# Reading an antibody interface with a cold-shock domain

An exposed phenylalanine, flanked by other aromatic rings and bordered by lysines and aspartates, marks the binding site on the target, a cold-shock DNA-binding domain protein. The binder is an antibody Fv, and each step compares a variant with the best design so far, from which it is made. All structures and binding effects here are inferred by computation, not observed in experiments.

Target sequence: MSTGTVKFYNSTKGFGFITKDDGGDLFFHISSVQGGEPNDGDKVEYELGEGPKGPCAINVKVTN

Starting design: VH: QVQLVQSGAEVKKPGASVKVSCKASGYTSTNDLMHWVRQAPGQGLEWMGRINTDNGVTKYAPRLQDRVTMTRDTSTSTVYMELSSLRSEDTAVYYCAREYSTRPFYWGQGTTVTVSS VL: DVVMTQSPLSLPVTLGQPASISCKSSQSFYGFYRDLHLNWFQQRPGQSPRRLIYWASKRASGVPDRFSGSGSGTDFTLKISRVEAEDVGVYYCMQDFDNIWTFGQGTRLEIK

Numbering is sequential along each chain and follows no antibody convention.

## Step 1

Q: Light-chain N99, in CDR-L3, hydrogen-bonds to target K7, T19 and the G23 backbone. What does N99S do?

A: Predicted binding is greatly reduced, and the starting design stays. The model finds no reliable placement for the variant. Serine is polar but probably too short to bridge the same partners.

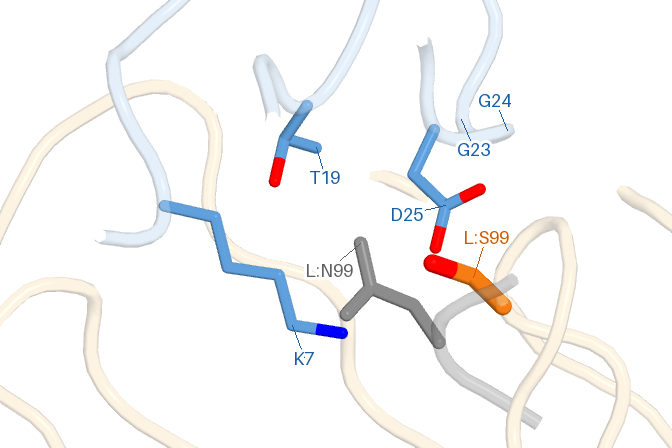
Light-chain N99S near target K7, T19 and G23 to D25, with the old side chain gray, the new one orange and the target's residues blue. The close-ups each come from a single predicted structure, whose polar contacts are dashed; the text counts only contacts that most of the models share.

## Step 2

Q: Light-chain D98, also in CDR-L3, makes backbone hydrogen bonds with target D25, whose like charge lies close by. How does D98Q fare?

A: Predicted binding is essentially unchanged, and the mutation is not kept. Glutamine preserves the hydrogen bonds and removes the charge, suggesting that the repulsion costs little.

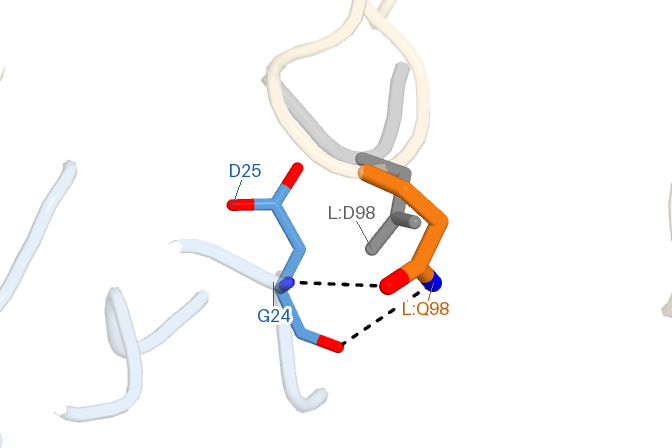
Light-chain D98Q beside target G24 and D25.

## Step 3

Q: In CDR-L1, light-chain F32 grazes target K53, while light-chain Y33 rests against target F15, F27 and K53. What follows from F32D + Y33F?

A: This variant is expected to be a stronger binder and becomes the best design so far. Light-chain D32 forms a salt bridge with target K53, and F33 adds target F17 to the tyrosine's contacts. Charge pairing may help, as may a less polar ring among the phenylalanines, but neither mutation is tested alone.

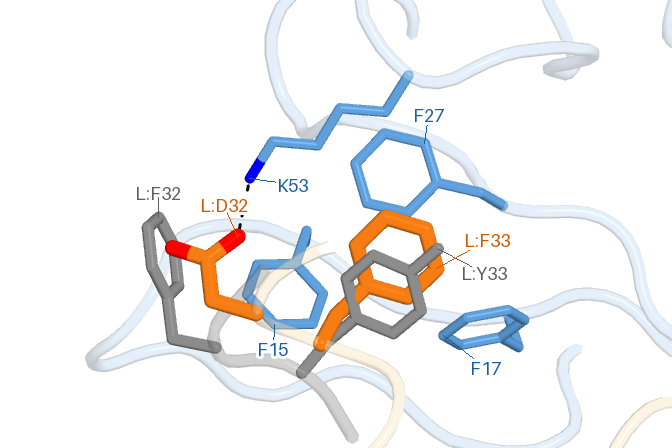
Light-chain F32D + Y33F with target F15, F17, F27 and K53.

## Step 4

Q: Light-chain F33 touches target F15, F17, F27 and K53, and light-chain N99 now bonds to target D25 as well as K7, T19 and G23. What about F33Y + N99F?

A: Predicted binding falls sharply, so both mutations are dropped. No dependable complex emerges. Since the starting design accommodates the tyrosine, suspicion falls on N99F, whose ring cannot replace the amide's hydrogen bonds.

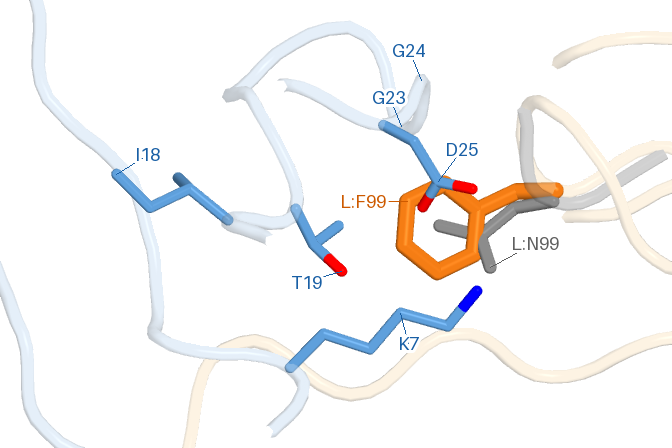
Light-chain N99F, overlaid on the earlier pose, near target K7, T19, G23 and D25.

## Step 5

Q: Light-chain D98 lies against target G24 and shares backbone hydrogen bonds with target D25. What happens when D98K reverses its charge?

A: A far weaker binder is expected, and aspartate stays. The variant cannot be docked with confidence. Lysine might seem suited to target D25, and the contacts leave the result unexplained. Repulsion from target K7, which this loop also meets, is one possibility.

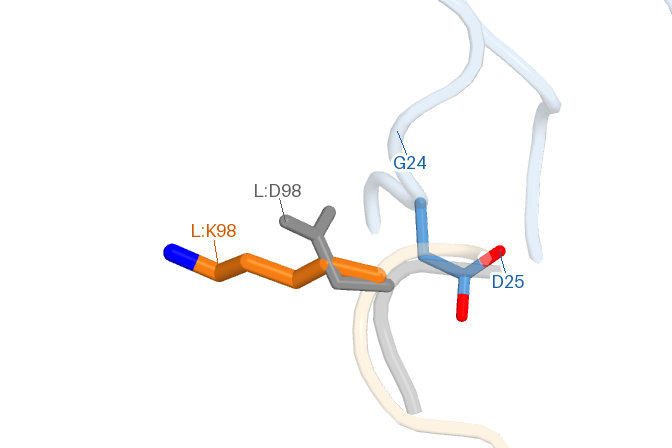
Light-chain D98K, overlaid on the earlier pose, beside target G24 and D25.

## Step 6

Q: In CDR-L3, light-chain D96 forms a salt bridge with target K7, and light-chain D98 contacts target G24 and D25. How does D96F + D98N compare?

A: Predicted binding is much reduced, and the pair is discarded. The binding geometry becomes uncertain. Because position 98 tolerates glutamine, losing the salt bridge is the likelier cause, though this step does not isolate it.

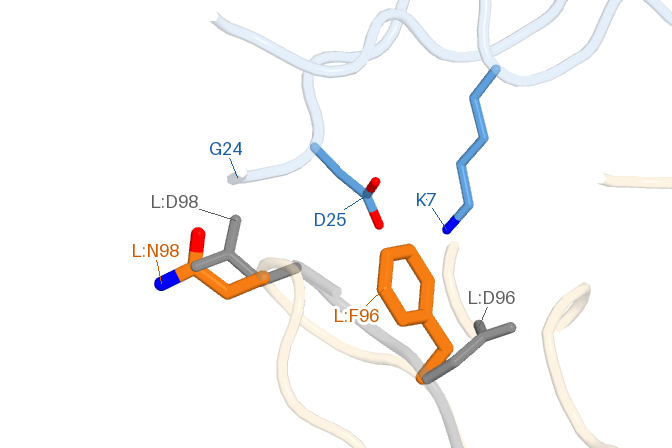
Light-chain D96F + D98N, overlaid on the earlier pose, with target K7, G24 and D25.

## Step 7

Q: Heavy-chain R50, in CDR-H2, leans on target G23 and hydrogen-bonds to its backbone. What is the effect of R50Y?

A: The variant is expected to be a much weaker binder, so arginine remains. No convincing pose is found. A rigid tyrosine probably cannot reach the backbone as the flexible arginine does.

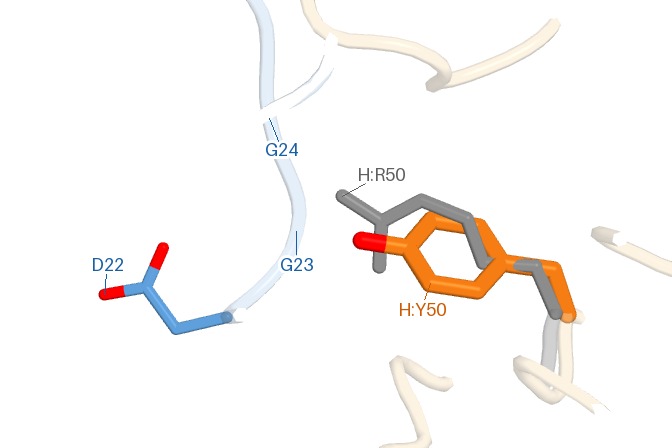
Heavy-chain R50Y near target D22, G23 and G24.

## Step 8

Q: Light-chain N99 links target K7, T19, G23 and D25 through hydrogen bonds. What does N99Y bring?

A: It brings a large drop in predicted binding and is set aside. The model cannot settle on a complex. Tyrosine offers a hydroxyl, but its ring is probably too bulky for this polar niche.

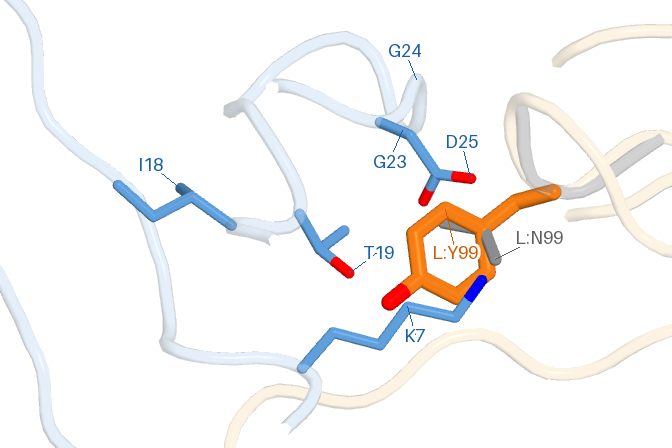
Light-chain N99Y, overlaid on the earlier pose, among target K7, T19, G23 and D25.

## Step 9

Q: Light-chain S57, in CDR-L2, has no lasting contact with the target. What does S57D change?

A: Predicted binding stays about the same, and serine is retained. Aspartate also makes no steady contact, which likely explains the indifference. Light-chain H37 gains a contact with target F8, without evident benefit.

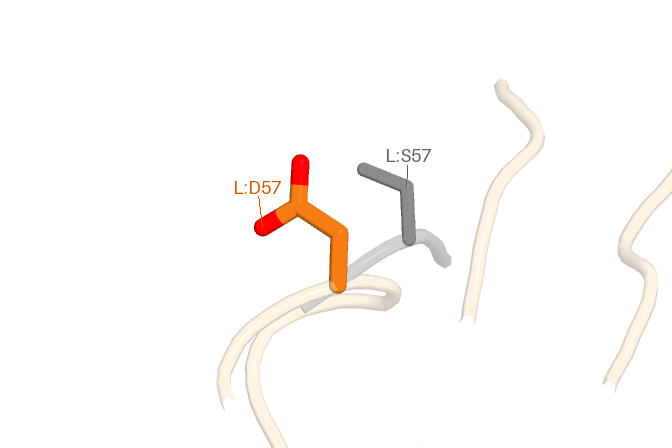
Light-chain S57D, with no target residue near enough to draw.

## Step 10

Q: Heavy-chain T30, in CDR-H1, only brushes target G41. How does T30Y fare?

A: The mutation leaves predicted binding roughly unchanged and is not carried forward. Tyrosine lies against target K43, but this contact apparently adds little.

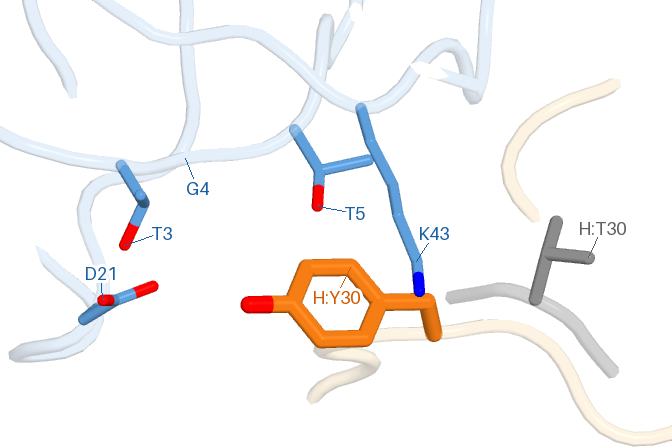
Heavy-chain T30Y near target T5, D21 and K43, with the old binder overlaid on the new pose.

## Step 11

Q: Heavy-chain N55, in CDR-H2, hydrogen-bonds to the backbone of target D21. What happens with N55M?

A: Predicted binding is severely reduced, and asparagine stays. The variant has no trustworthy pose. Methionine's side chain cannot donate that hydrogen bond, which may help anchor the target loop.

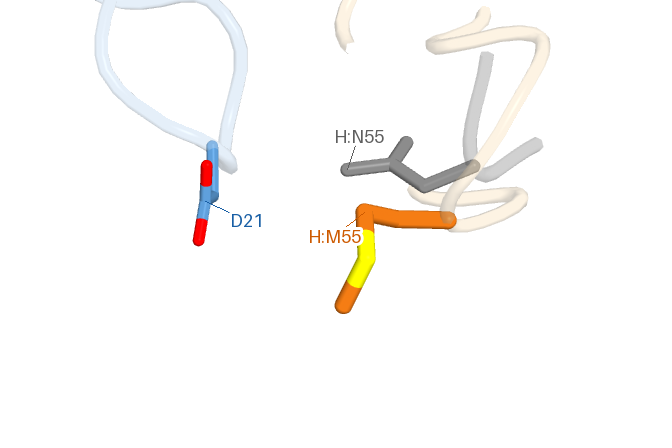
Heavy-chain N55M beside target D21.

## Step 12

Q: Light-chain W55, in CDR-L2, sits against target F8, while light-chain N99 bonds to target K7, T19, G23 and D25. What comes of W55S + N99Q?

A: A much weaker binder is expected, and neither mutation is kept. Its placement is unresolved. Serine gives up aromatic surface and glutamine may push the amide out of register, so either could be responsible.

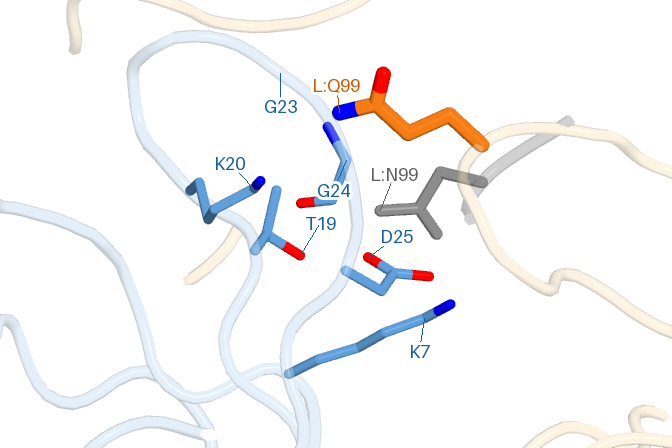
Light-chain N99Q near target K7, T19, G23 and D25.

## Step 13

Q: Light-chain H37, in CDR-L1, rests on target F17. What does H37F do?

A: Predicted binding is improved, making this the best design so far. Phenylalanine contacts target K7, F8 and F17, and its nonpolar ring probably suits this aromatic face better than histidine. Elsewhere, light-chain W55 gains contact with target N10 and light-chain F97 with target D25, while heavy-chain L33 loses target T19.

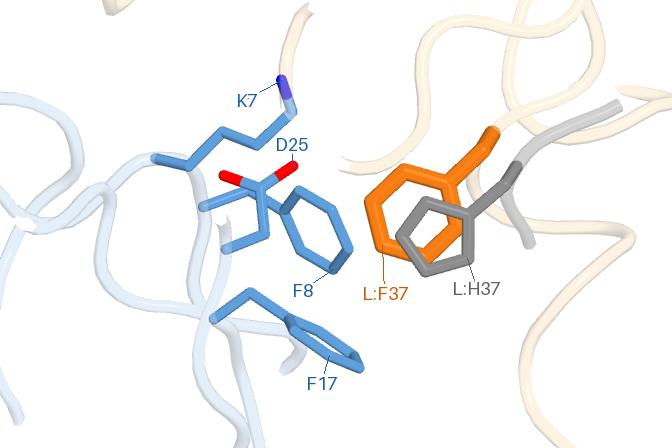
Light-chain H37F with target K7, F8, F17 and D25.

## Step 14

Q: Heavy-chain S101, in CDR-H3, skims target D40 and G41, and light-chain D32 now only grazes target K53. How does heavy-chain S101T + light-chain D32N compare?

A: Predicted binding drops steeply, and the pair is rejected. Threonine lightly touches target D40, asparagine lightly touches target K53, and heavy-chain T30 loses a contact it had acquired with target K43. These small shifts hardly explain the result, though lost attraction to K53 may contribute.

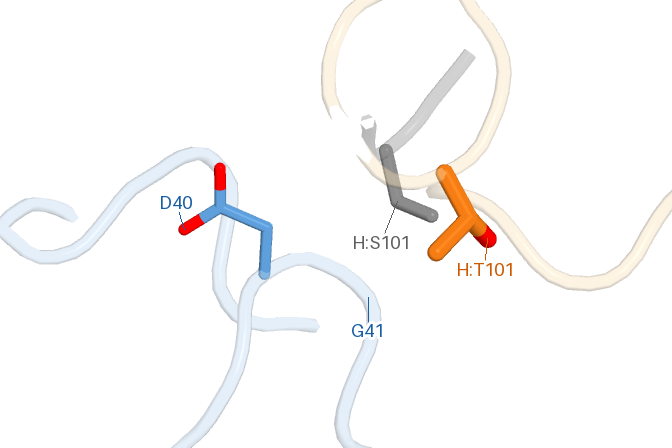
Heavy-chain S101T beside target D40 and G41.

## Step 15

Q: With light-chain F37 in place, light-chain N99 still bonds to target K7, T19, G23 and D25. What does N99Y do in this setting?

A: Again a far weaker binder is expected, and asparagine remains. No reliable pose results, suggesting that the added aromatic packing cannot compensate for disrupting these hydrogen bonds.

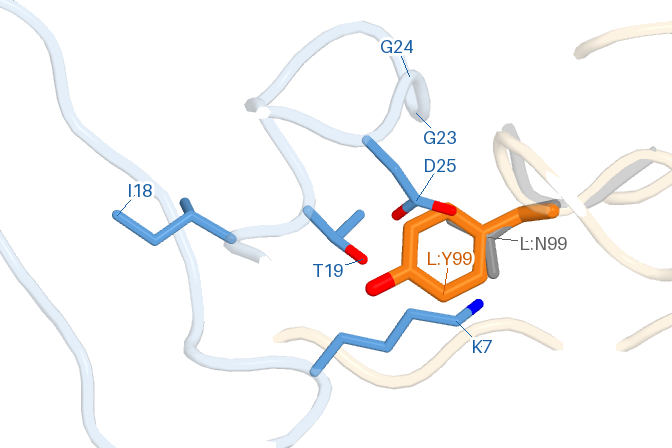
Light-chain N99Y, overlaid on the earlier pose, near target K7, T19, G23 and D25.

## Step 16

Q: Heavy-chain S101 makes only glancing contact with target D40 and G41. What is the effect of S101T alone?

A: Predicted binding is reduced, so serine stays. Threonine sits more closely against target D40 and G41, while heavy-chain T30 again loses target K43. The extra methyl may nudge the heavy chain out of position. The larger drop in step 14 suggests that light-chain D32N carries a cost too.

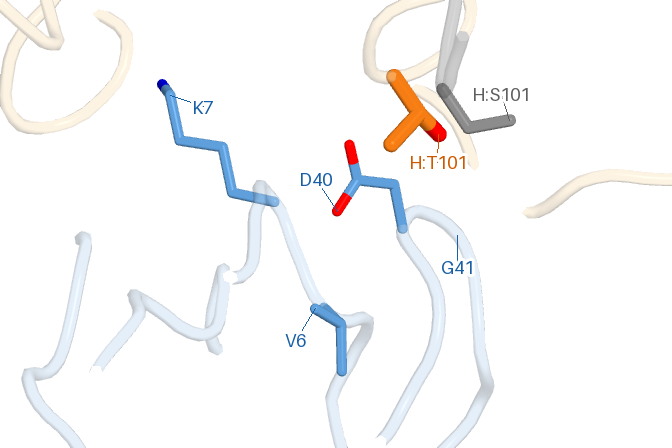
Heavy-chain S101T with target V6, K7, D40 and G41.

## Step 17

Q: In CDR-H2, heavy-chain N55 bonds to the target's D21 backbone, and heavy-chain V57 touches target D22. What follows from N55R + V57N?

A: Predicted binding is greatly reduced, and both mutations are left behind. The complex cannot be modelled confidently. Arginine complements the acidic loop in charge but, like methionine, may be too long to replace asparagine. Losing the valine could also matter.

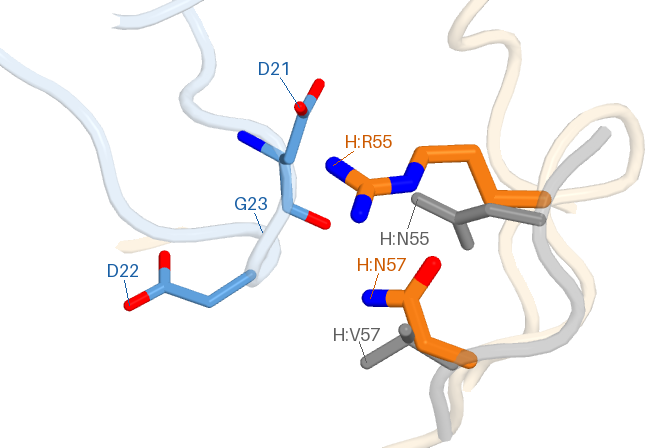
Heavy-chain N55R + V57N, overlaid on the earlier pose, near target D21, D22 and G23.

## Step 18

Q: Light-chain L36, in CDR-L1, lies against target F8 and F15. How does L36E fare?

A: The variant is expected to be a stronger binder and is carried forward. Glutamate keeps both ring contacts while adding a hydrogen bond to target N10 and a salt bridge with target K13. Its carbon stem probably stands in for leucine while its tip reaches the polar rim. Heavy-chain T30 loses target K43 here too, so that contact seems dispensable.

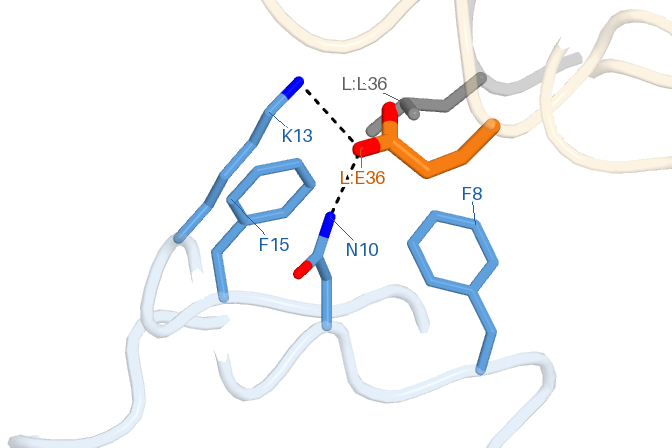
Light-chain L36E with target F8, N10, K13 and F15.

## The final design

The overall best design carries light-chain F32D + Y33F + L36E + H37F, all in CDR-L1. Its predicted binding is greatly improved over the start, and its interface is modelled with confidence.

Final design: VH: QVQLVQSGAEVKKPGASVKVSCKASGYTSTNDLMHWVRQAPGQGLEWMGRINTDNGVTKYAPRLQDRVTMTRDTSTSTVYMELSSLRSEDTAVYYCAREYSTRPFYWGQGTTVTVSS VL: DVVMTQSPLSLPVTLGQPASISCKSSQSFYGDFRDEFLNWFQQRPGQSPRRLIYWASKRASGVPDRFSGSGSGTDFTLKISRVEAEDVGVYYCMQDFDNIWTFGQGTRLEIK

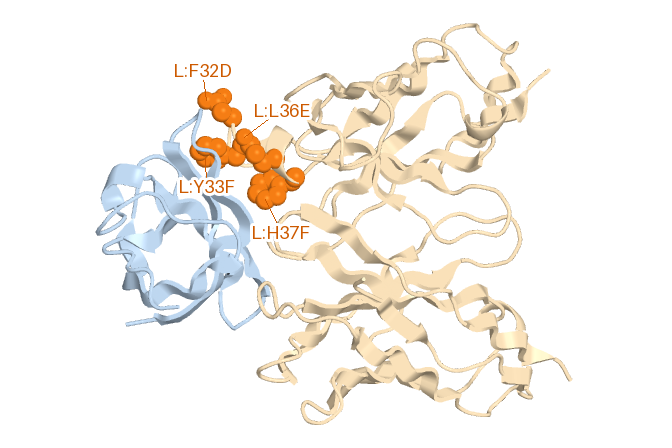
The whole final complex, with the target pale blue, the binder pale orange and side chains that differ from the start as orange spheres.

## What this target wants

The predictions favor nonpolar rings against the target's phenylalanines and acidic groups near its lysines. On the light chain, that means F37 and E36, with D35 joining E36 at target K13. Light-chain F33, D32, W55 and D96 fit the pattern, although they change only in pairs and the D32 salt bridge does not persist.

They also favor closely fitted hydrogen bonds from light-chain N99 to target K7, T19, G23 and D25, and from heavy-chain R50 and N55 to the target backbone at G23 and D21. Every variant that replaces one of these three is predicted to bind far more weakly.

Other choices to avoid are lysine at light-chain 98, where aspartate or glutamine serves, and threonine in place of the smaller serine at heavy-chain 101. The mutations tried at light-chain 57 and heavy-chain 30 make little predicted difference.